Minibinder variants against Haemophilus influenzae class B acid phosphatase

The target was the class B acid phosphatase of Haemophilus influenzae.

Target sequence: GKTEPYTQSGTNAREMLQEQAIHWISVDQIKQSLEGKAPINVSFDIDDTVMLFSSPCFYHGQQKFSPGKHDYLKNQDFWNEVNAGCDKYSIPKQIAIDLINMHQARGDQVYFFTGRTAGKVDGVTPILEKTFNIKNMHPVEFMGSRERTTKYNKTPAIISHKVSIHYGDSDDDVLAAKEAGVRGIRLMRAANSTYQPMPTLGGYGEEVLINSSY

Starting minibinder, 79 residues: MTRIRITRLPEGDKLRVEIETETGSRVTVVVPEDDMAEVFRMIQFVQFFQEEERELETDDGTVIVRKEGEGVRVELKER

All structures and effects on binding described here were computed, not measured.

The first design made the binder swaps Thr2Trp, Asp34Tyr and Phe49Asn. Loop residue Thr2 and helix residue Asp34 had only grazed the target, while Phe49, in the same helix, had rested on target Pro56, Tyr59 and His60. The design scored far below the start and was dropped. It could not be placed reliably on the target, so its contacts were unknown. Trading an aromatic ring for a small polar amide may have cost important packing, but the other swaps could have contributed.

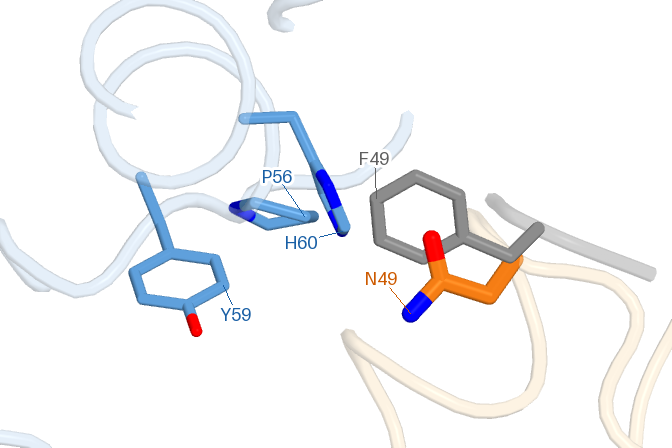
Binder swap Phe49Asn beside target Pro56, Tyr59 and His60, with the old side chain gray, the new one orange and target residues blue. The close-ups each come from a single predicted structure, whose polar contacts are dashed; the description keeps to bonds found in a majority of the models.

The second design applied Thr2Met, Arg41His and Phe45Val to the start. Thr2 had brushed target Ile91 and Pro92; on the helix, Arg41 had formed a salt bridge with target Glu4, and Phe45 had lain against Pro56 and Tyr59. The predicted effect was negative. Met2 reached target Ile91, but His41 only skimmed Phe53, Val45 held no lasting contact, and the binder shifted. Losing the charge pair, the aromatic packing or both was a plausible cause.

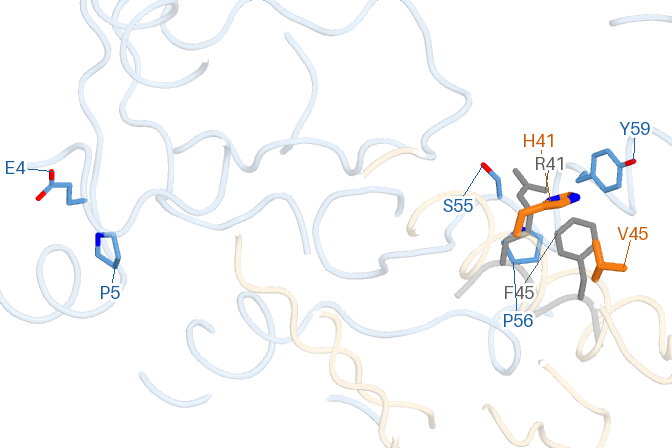
Binder swaps Arg41His and Phe45Val with target Glu4, Pro56 and Tyr59.

Phe40His alone changed a helix residue that had touched target Leu52, Ile91 and Tyr214. It scored about level with the start, which remained the best design so far. His40 kept target Leu52 and Tyr214 and exchanged Ile91 for Phe53, while binder Ile43 picked up Ile91. Since a smaller, more polar ring was tolerated, this position apparently did not require phenylalanine.

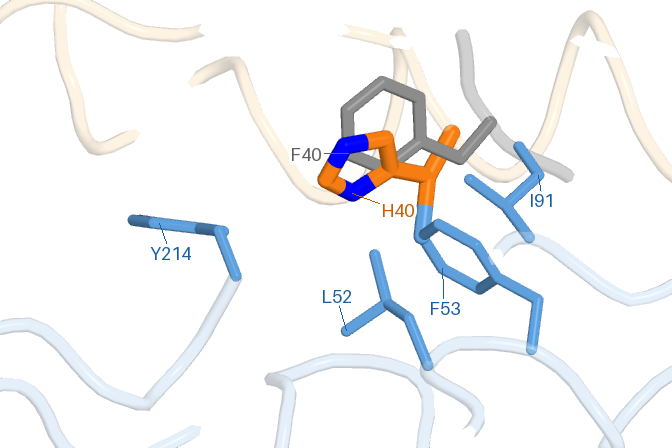
Binder swap Phe40His among target Leu52, Phe53, Ile91 and Tyr214.

Ile6Val shortened a side chain on the binder's first strand that had leaned on target Tyr214. The swap was computed to be favorable and was carried forward. Val6 still met Tyr214, and elsewhere binder Arg5, Glu33 and Ala37 gained contacts with target Gln94, Ala191 and Asn192, respectively, although binder Gln44 lost a hydrogen bond to the Tyr89 backbone. Valine retains the branching that suits a strand, and its smaller size may have let neighboring residues settle closer.

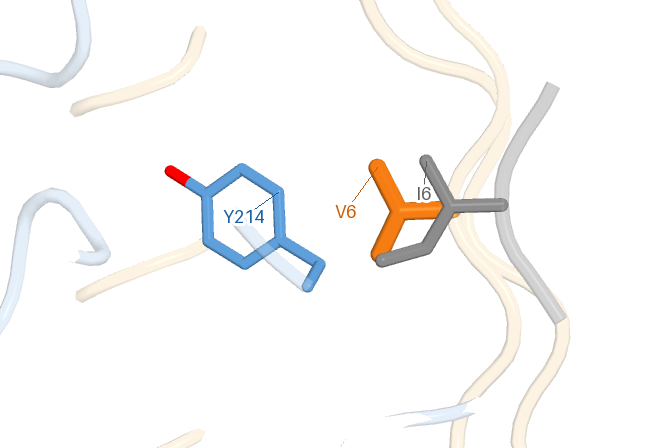
Binder swap Ile6Val next to target Tyr214.

On that background came Ile4Met, Arg5Lys and Phe40Val. Strand residues Ile4 and Arg5 had contacted target Ile91 and Gln94, respectively, and Phe40 had contacted Leu52 and Tyr214. This design scored above the best design so far, and all three swaps were kept. Met4 stayed on target Ile91, Lys5 hardly reached Gln94, and Val40 retained only Leu52. The contacts thinned, so they did not explain the gain, and no single swap could be credited.

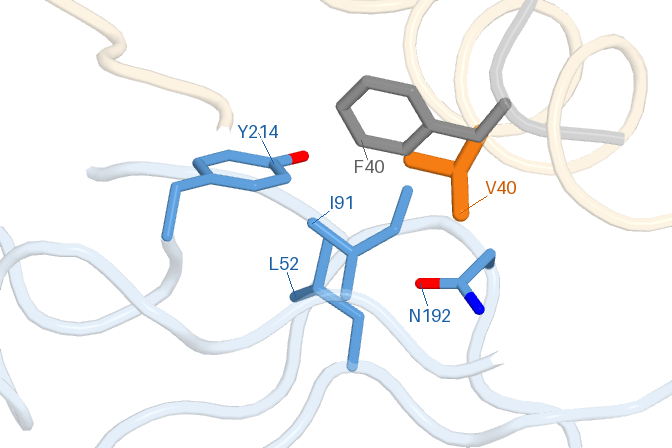
Binder swap Phe40Val with target Leu52, Ile91, Asn192 and Tyr214.

Gln47Trp replaced a helix residue that had lain against target Tyr89. Its predicted effect was negative, and glutamine stayed. Trp47 found no stable partner, and the binder's N-terminus loosened, with Met1 leaving target Met51 and Ser90 and Arg3 losing its hydrogen bond to the Thr131 backbone. Aromatic rings can stack on tyrosine, but the rigid indole probably could not fit where the flexible glutamine had.

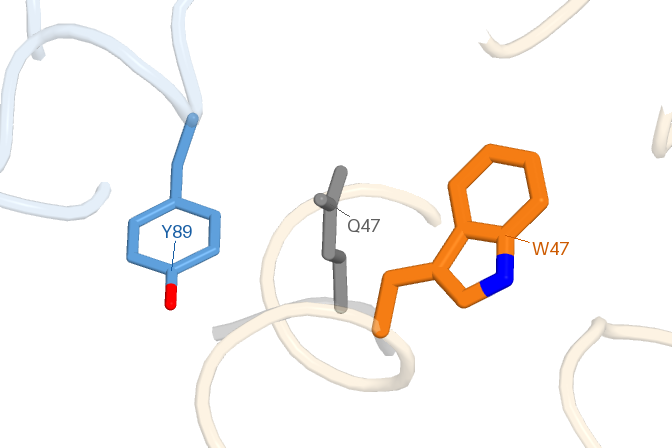
Binder swap Gln47Trp beside target Tyr89.

The next design combined the helix swaps Glu33Leu, Gln44Phe and Gln47Met. Glu33 had no persistent contact at this stage, Gln44 had touched target Pro56 and hydrogen-bonded to the backbone of Phe53 and Tyr89, and Gln47 had rested on Tyr89. The combination was computed to be strongly unfavorable and was set aside. No dependable bound arrangement emerged. Phenylalanine cannot supply the hydrogen bonds of an amide and might have crowded position 44, though its role was not isolated.

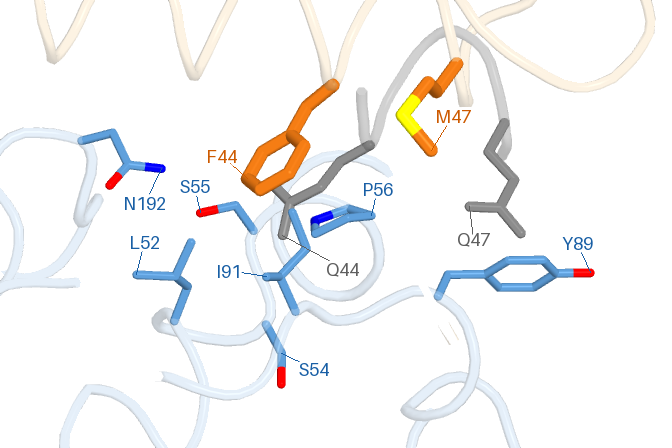
Binder swaps Gln44Phe and Gln47Met with target Leu52, Pro56, Tyr89 and Ile91.

Arg41Asp and Gln47Asp put two carboxylates on the helix. Arg41 no longer held a consistent target contact in the best design so far, whereas Gln47 still met Tyr89. The pair scored far below that design. Asp41 gained a hydrogen bond to target Asn192, but Asp47 lost Tyr89, and binder Met1 again left Met51 and Ser90. The new bond seemingly could not offset the lost packing or the added negative charge.

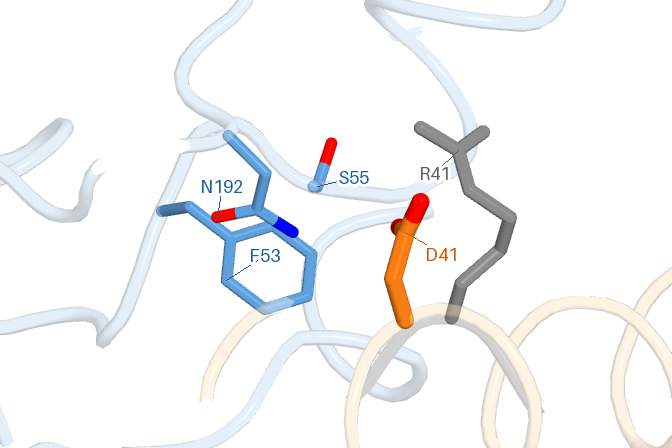
Binder swap Arg41Asp near target Phe53, Ser55 and Asn192.

Another design changed the helix through Met36Ile, Ile43Ser and Gln47Leu. Met36 had sat against target Tyr214, Ile43 had just reached Ile91, and Gln47 had contacted Tyr89. The predicted effect was negative, so none was retained. Ile36 added target Ala191 and Asn192, Ser43 remained marginal, and Leu47 kept Tyr89, but binder Phe49 came off Pro56. The contacts at the swapped positions did not account for the decline; a less suitable seating of the helix was one possibility.

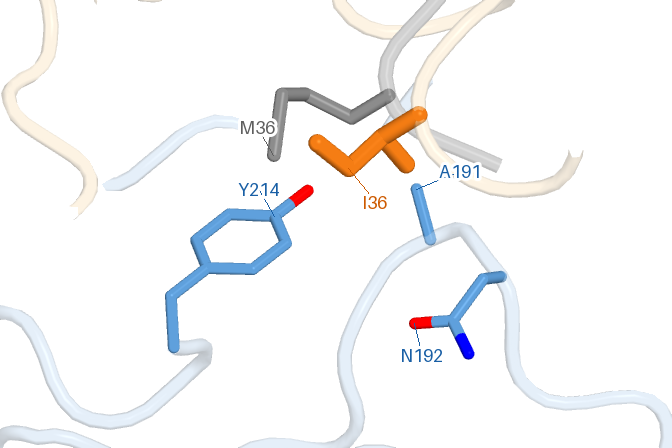
Binder swap Met36Ile with target Ala191, Asn192 and Tyr214.

Gln47Asp was then made by itself, again replacing the glutamine that lay on target Tyr89. It was computed to be strongly unfavorable. Asp47 did not hold the target, the binder moved, and its Met4 and Phe45 lost target Ile91 and Pro56, respectively. Aspartate is shorter than glutamine and costly to strip of water, which likely made it a poor partner for the ring. This swap could have sufficed for the earlier large drop, leaving the effect of Arg41Asp unresolved.

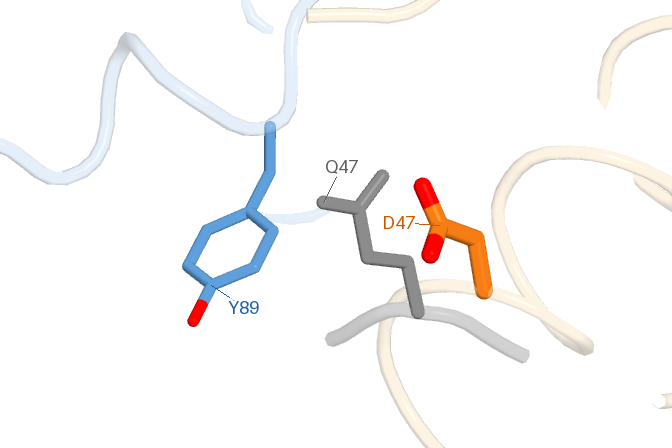
Binder swap Gln47Asp next to target Tyr89.

Val40Lys introduced a long, charged side chain where valine had touched target Leu52. The design scored below the best design so far. Lys40 kept Leu52 and added Ile91, while binder Met1 lost target Met51 and Ser90 and binder Arg3 lost Pro92. Placing a charge among nonpolar side chains may have cost more than the extra reach returned.

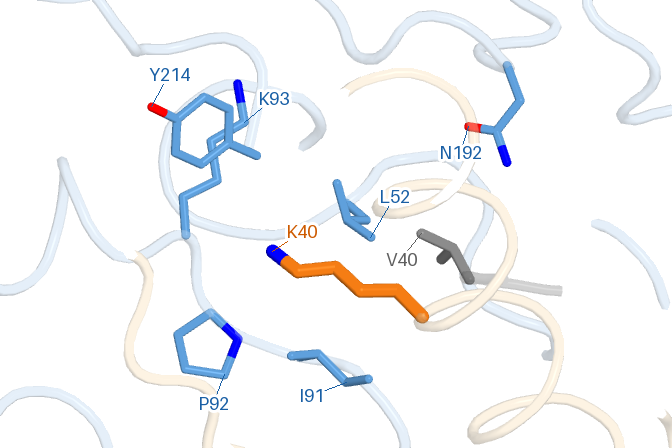
Binder swap Val40Lys among target Leu52, Ile91, Lys93, Asn192 and Tyr214.

Arg8Pro and Val27Ala altered the binder's first and third strands, at positions that had made no sustained contact with the target. The predicted effect was positive, and both were carried forward. Pro8 settled against target Asn211, while Ala27 still had no regular partner. Proline restricts the backbone and may have steadied this edge of the interface, but an indirect contribution from Ala27 could not be excluded.

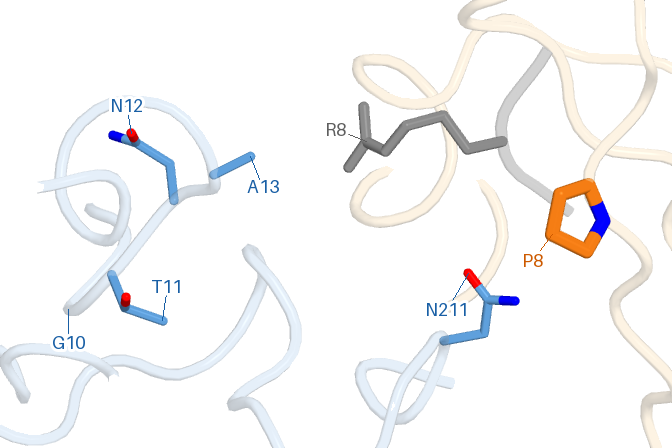
Binder swap Arg8Pro with target Asn12, Ala13 and Asn211.

Thr2Val, Lys5Thr and Val40Tyr followed. In the updated complex, Thr2 had touched target Ile91, Lys5 had touched Gln94, and Val40 had met Leu52 and Asn192. The result scored far below the best design so far. Val2 kept Ile91 and Thr5 largely withdrew from Gln94. Tyr40 contacted target Leu52 and Ala190 and hydrogen-bonded to Asn192, yet binder Met1, Arg3 and Ile43 lost contacts along target Ser90 to Pro92. The larger ring may have eased the binder off that loop, although the three swaps were not separated.

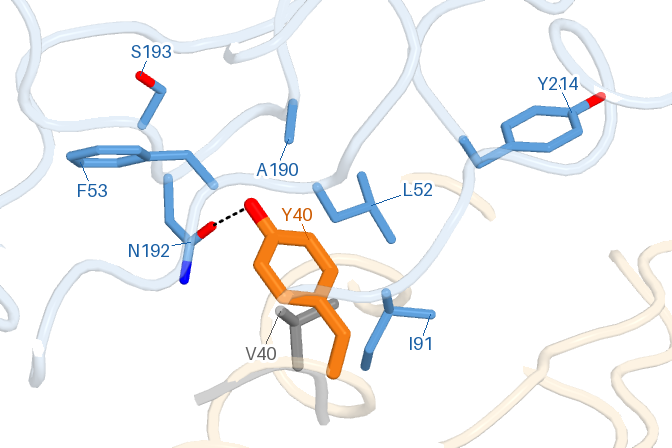
Binder swap Val40Tyr with target Leu52, Ile91, Ala190 and Asn192.

Gln44Met removed a helix amide that now hydrogen-bonded to the backbone of target Leu52 and Phe53 and lay against Ser54 and Pro56. The predicted effect was roughly neutral, and Gln44 was retained. Met44 nestled against target Leu52, Pro56, Ser90 and Ile91. Nonpolar packing by a flexible chain of similar length apparently compensated for the hydrogen bonds, suggesting that their loss alone did not explain the Gln44Phe design.

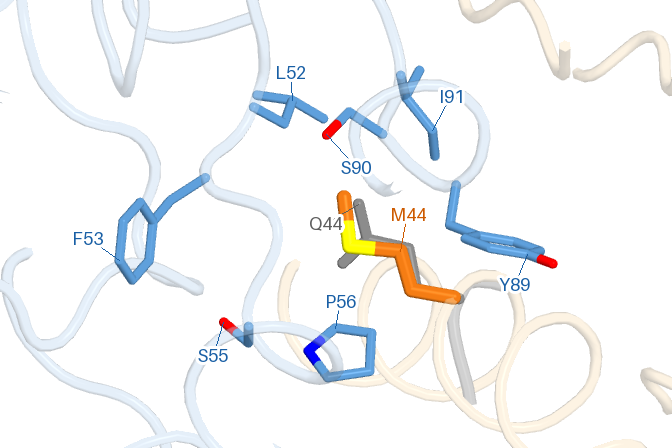
Binder swap Gln44Met among target Leu52, Phe53, Pro56, Ser90 and Ile91.

Ala37Tyr and Phe48Met were paired on the helix. Ala37 had lightly touched target Ala191 and Asn192, while Phe48 had covered Pro56, Cys57, His60 and Tyr89. The pair was computed to be unfavorable and was dropped. Tyr37 met target Ala190 and Asn192 and hydrogen-bonded to the Ser213 backbone, and Met48 exchanged Cys57 for Cys86, but binder Val40 lost both Leu52 and Asn192. Tyrosine may have propped Val40 away, or methionine may have filled its site less well than a flat ring.

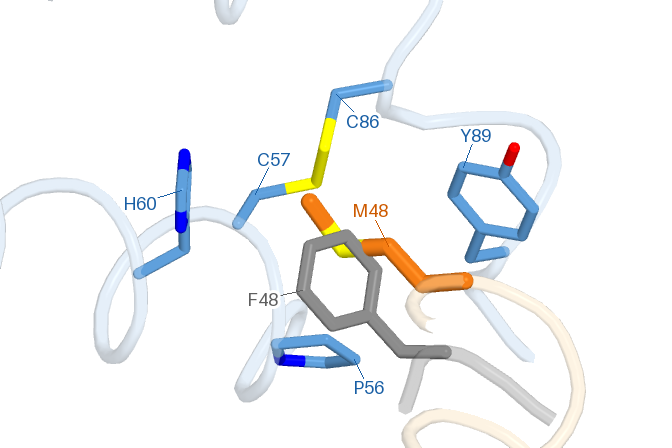
Binder swap Phe48Met with target Pro56, Cys57, His60, Cys86 and Tyr89.

Met4Ile and Pro8Arg restored two starting residues, alongside Met36Tyr. Met4, Pro8 and Met36 had contacted target Ile91, Asn211 and Tyr214, respectively. This design scored below the best design so far. Ile4 and Tyr36 kept the same partners, Arg8 hydrogen-bonded to target Tyr214 in place of the Asn211 contact, and binder Ile43 lost Ile91. The decline was consistent with a benefit from Met4 or Pro8, though extra bulk at position 36 could equally have been responsible.

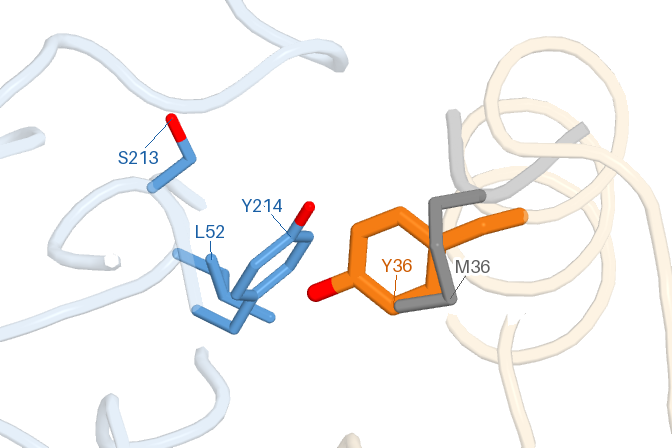
Binder swap Met36Tyr near target Leu52, Ser213 and Tyr214.

The best design overall carried Ile4Met, Arg5Lys, Ile6Val, Arg8Pro, Val27Ala and Phe40Val. It scored far above the start, and its interface was predicted with confidence.

Final sequence: MTRMKVTPLPEGDKLRVEIETETGSRATVVVPEDDMAEVVRMIQFVQFFQEEERELETDDGTVIVRKEGEGVRVELKER

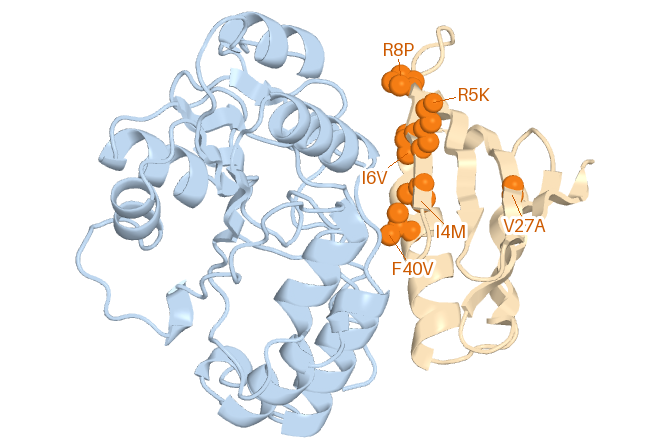
The whole final complex, with the target pale blue, the binder pale orange and side chains that differ from the start as orange spheres.

The predictions favored a binder that engaged this target with both a helix and its N-terminal segment. On the helix, Phe45, Phe48 and Phe49 gathered around target Pro56, with Phe48 extending to Cys57, His60 and Tyr89. Every design that replaced one of these rings scored lower, though always with other swaps present. Position 47 did best as glutamine against target Tyr89, and position 44 accepted a flexible glutamine or methionine. Compact valine suited position 40 beside target Leu52, and Met36 lay on Tyr214.

In the N-terminal segment, binder Met1 to Met4 covered the target loop from Ser90 to Pro92, with Arg3 also hydrogen-bonding to the Thr131 backbone. Small nonpolar residues completed the strand, Val6 on target Tyr214 and Pro8 on Asn211; of the retained swaps, only Ile6Val was shown to be favorable by itself. The predictions disfavored aspartate most clearly at position 47, along with tryptophan there and lysine at 40. With less certainty, they argued against large rings at 36, 37, 40 and 44, and against gaining hydrogen bonds at the expense of existing packing.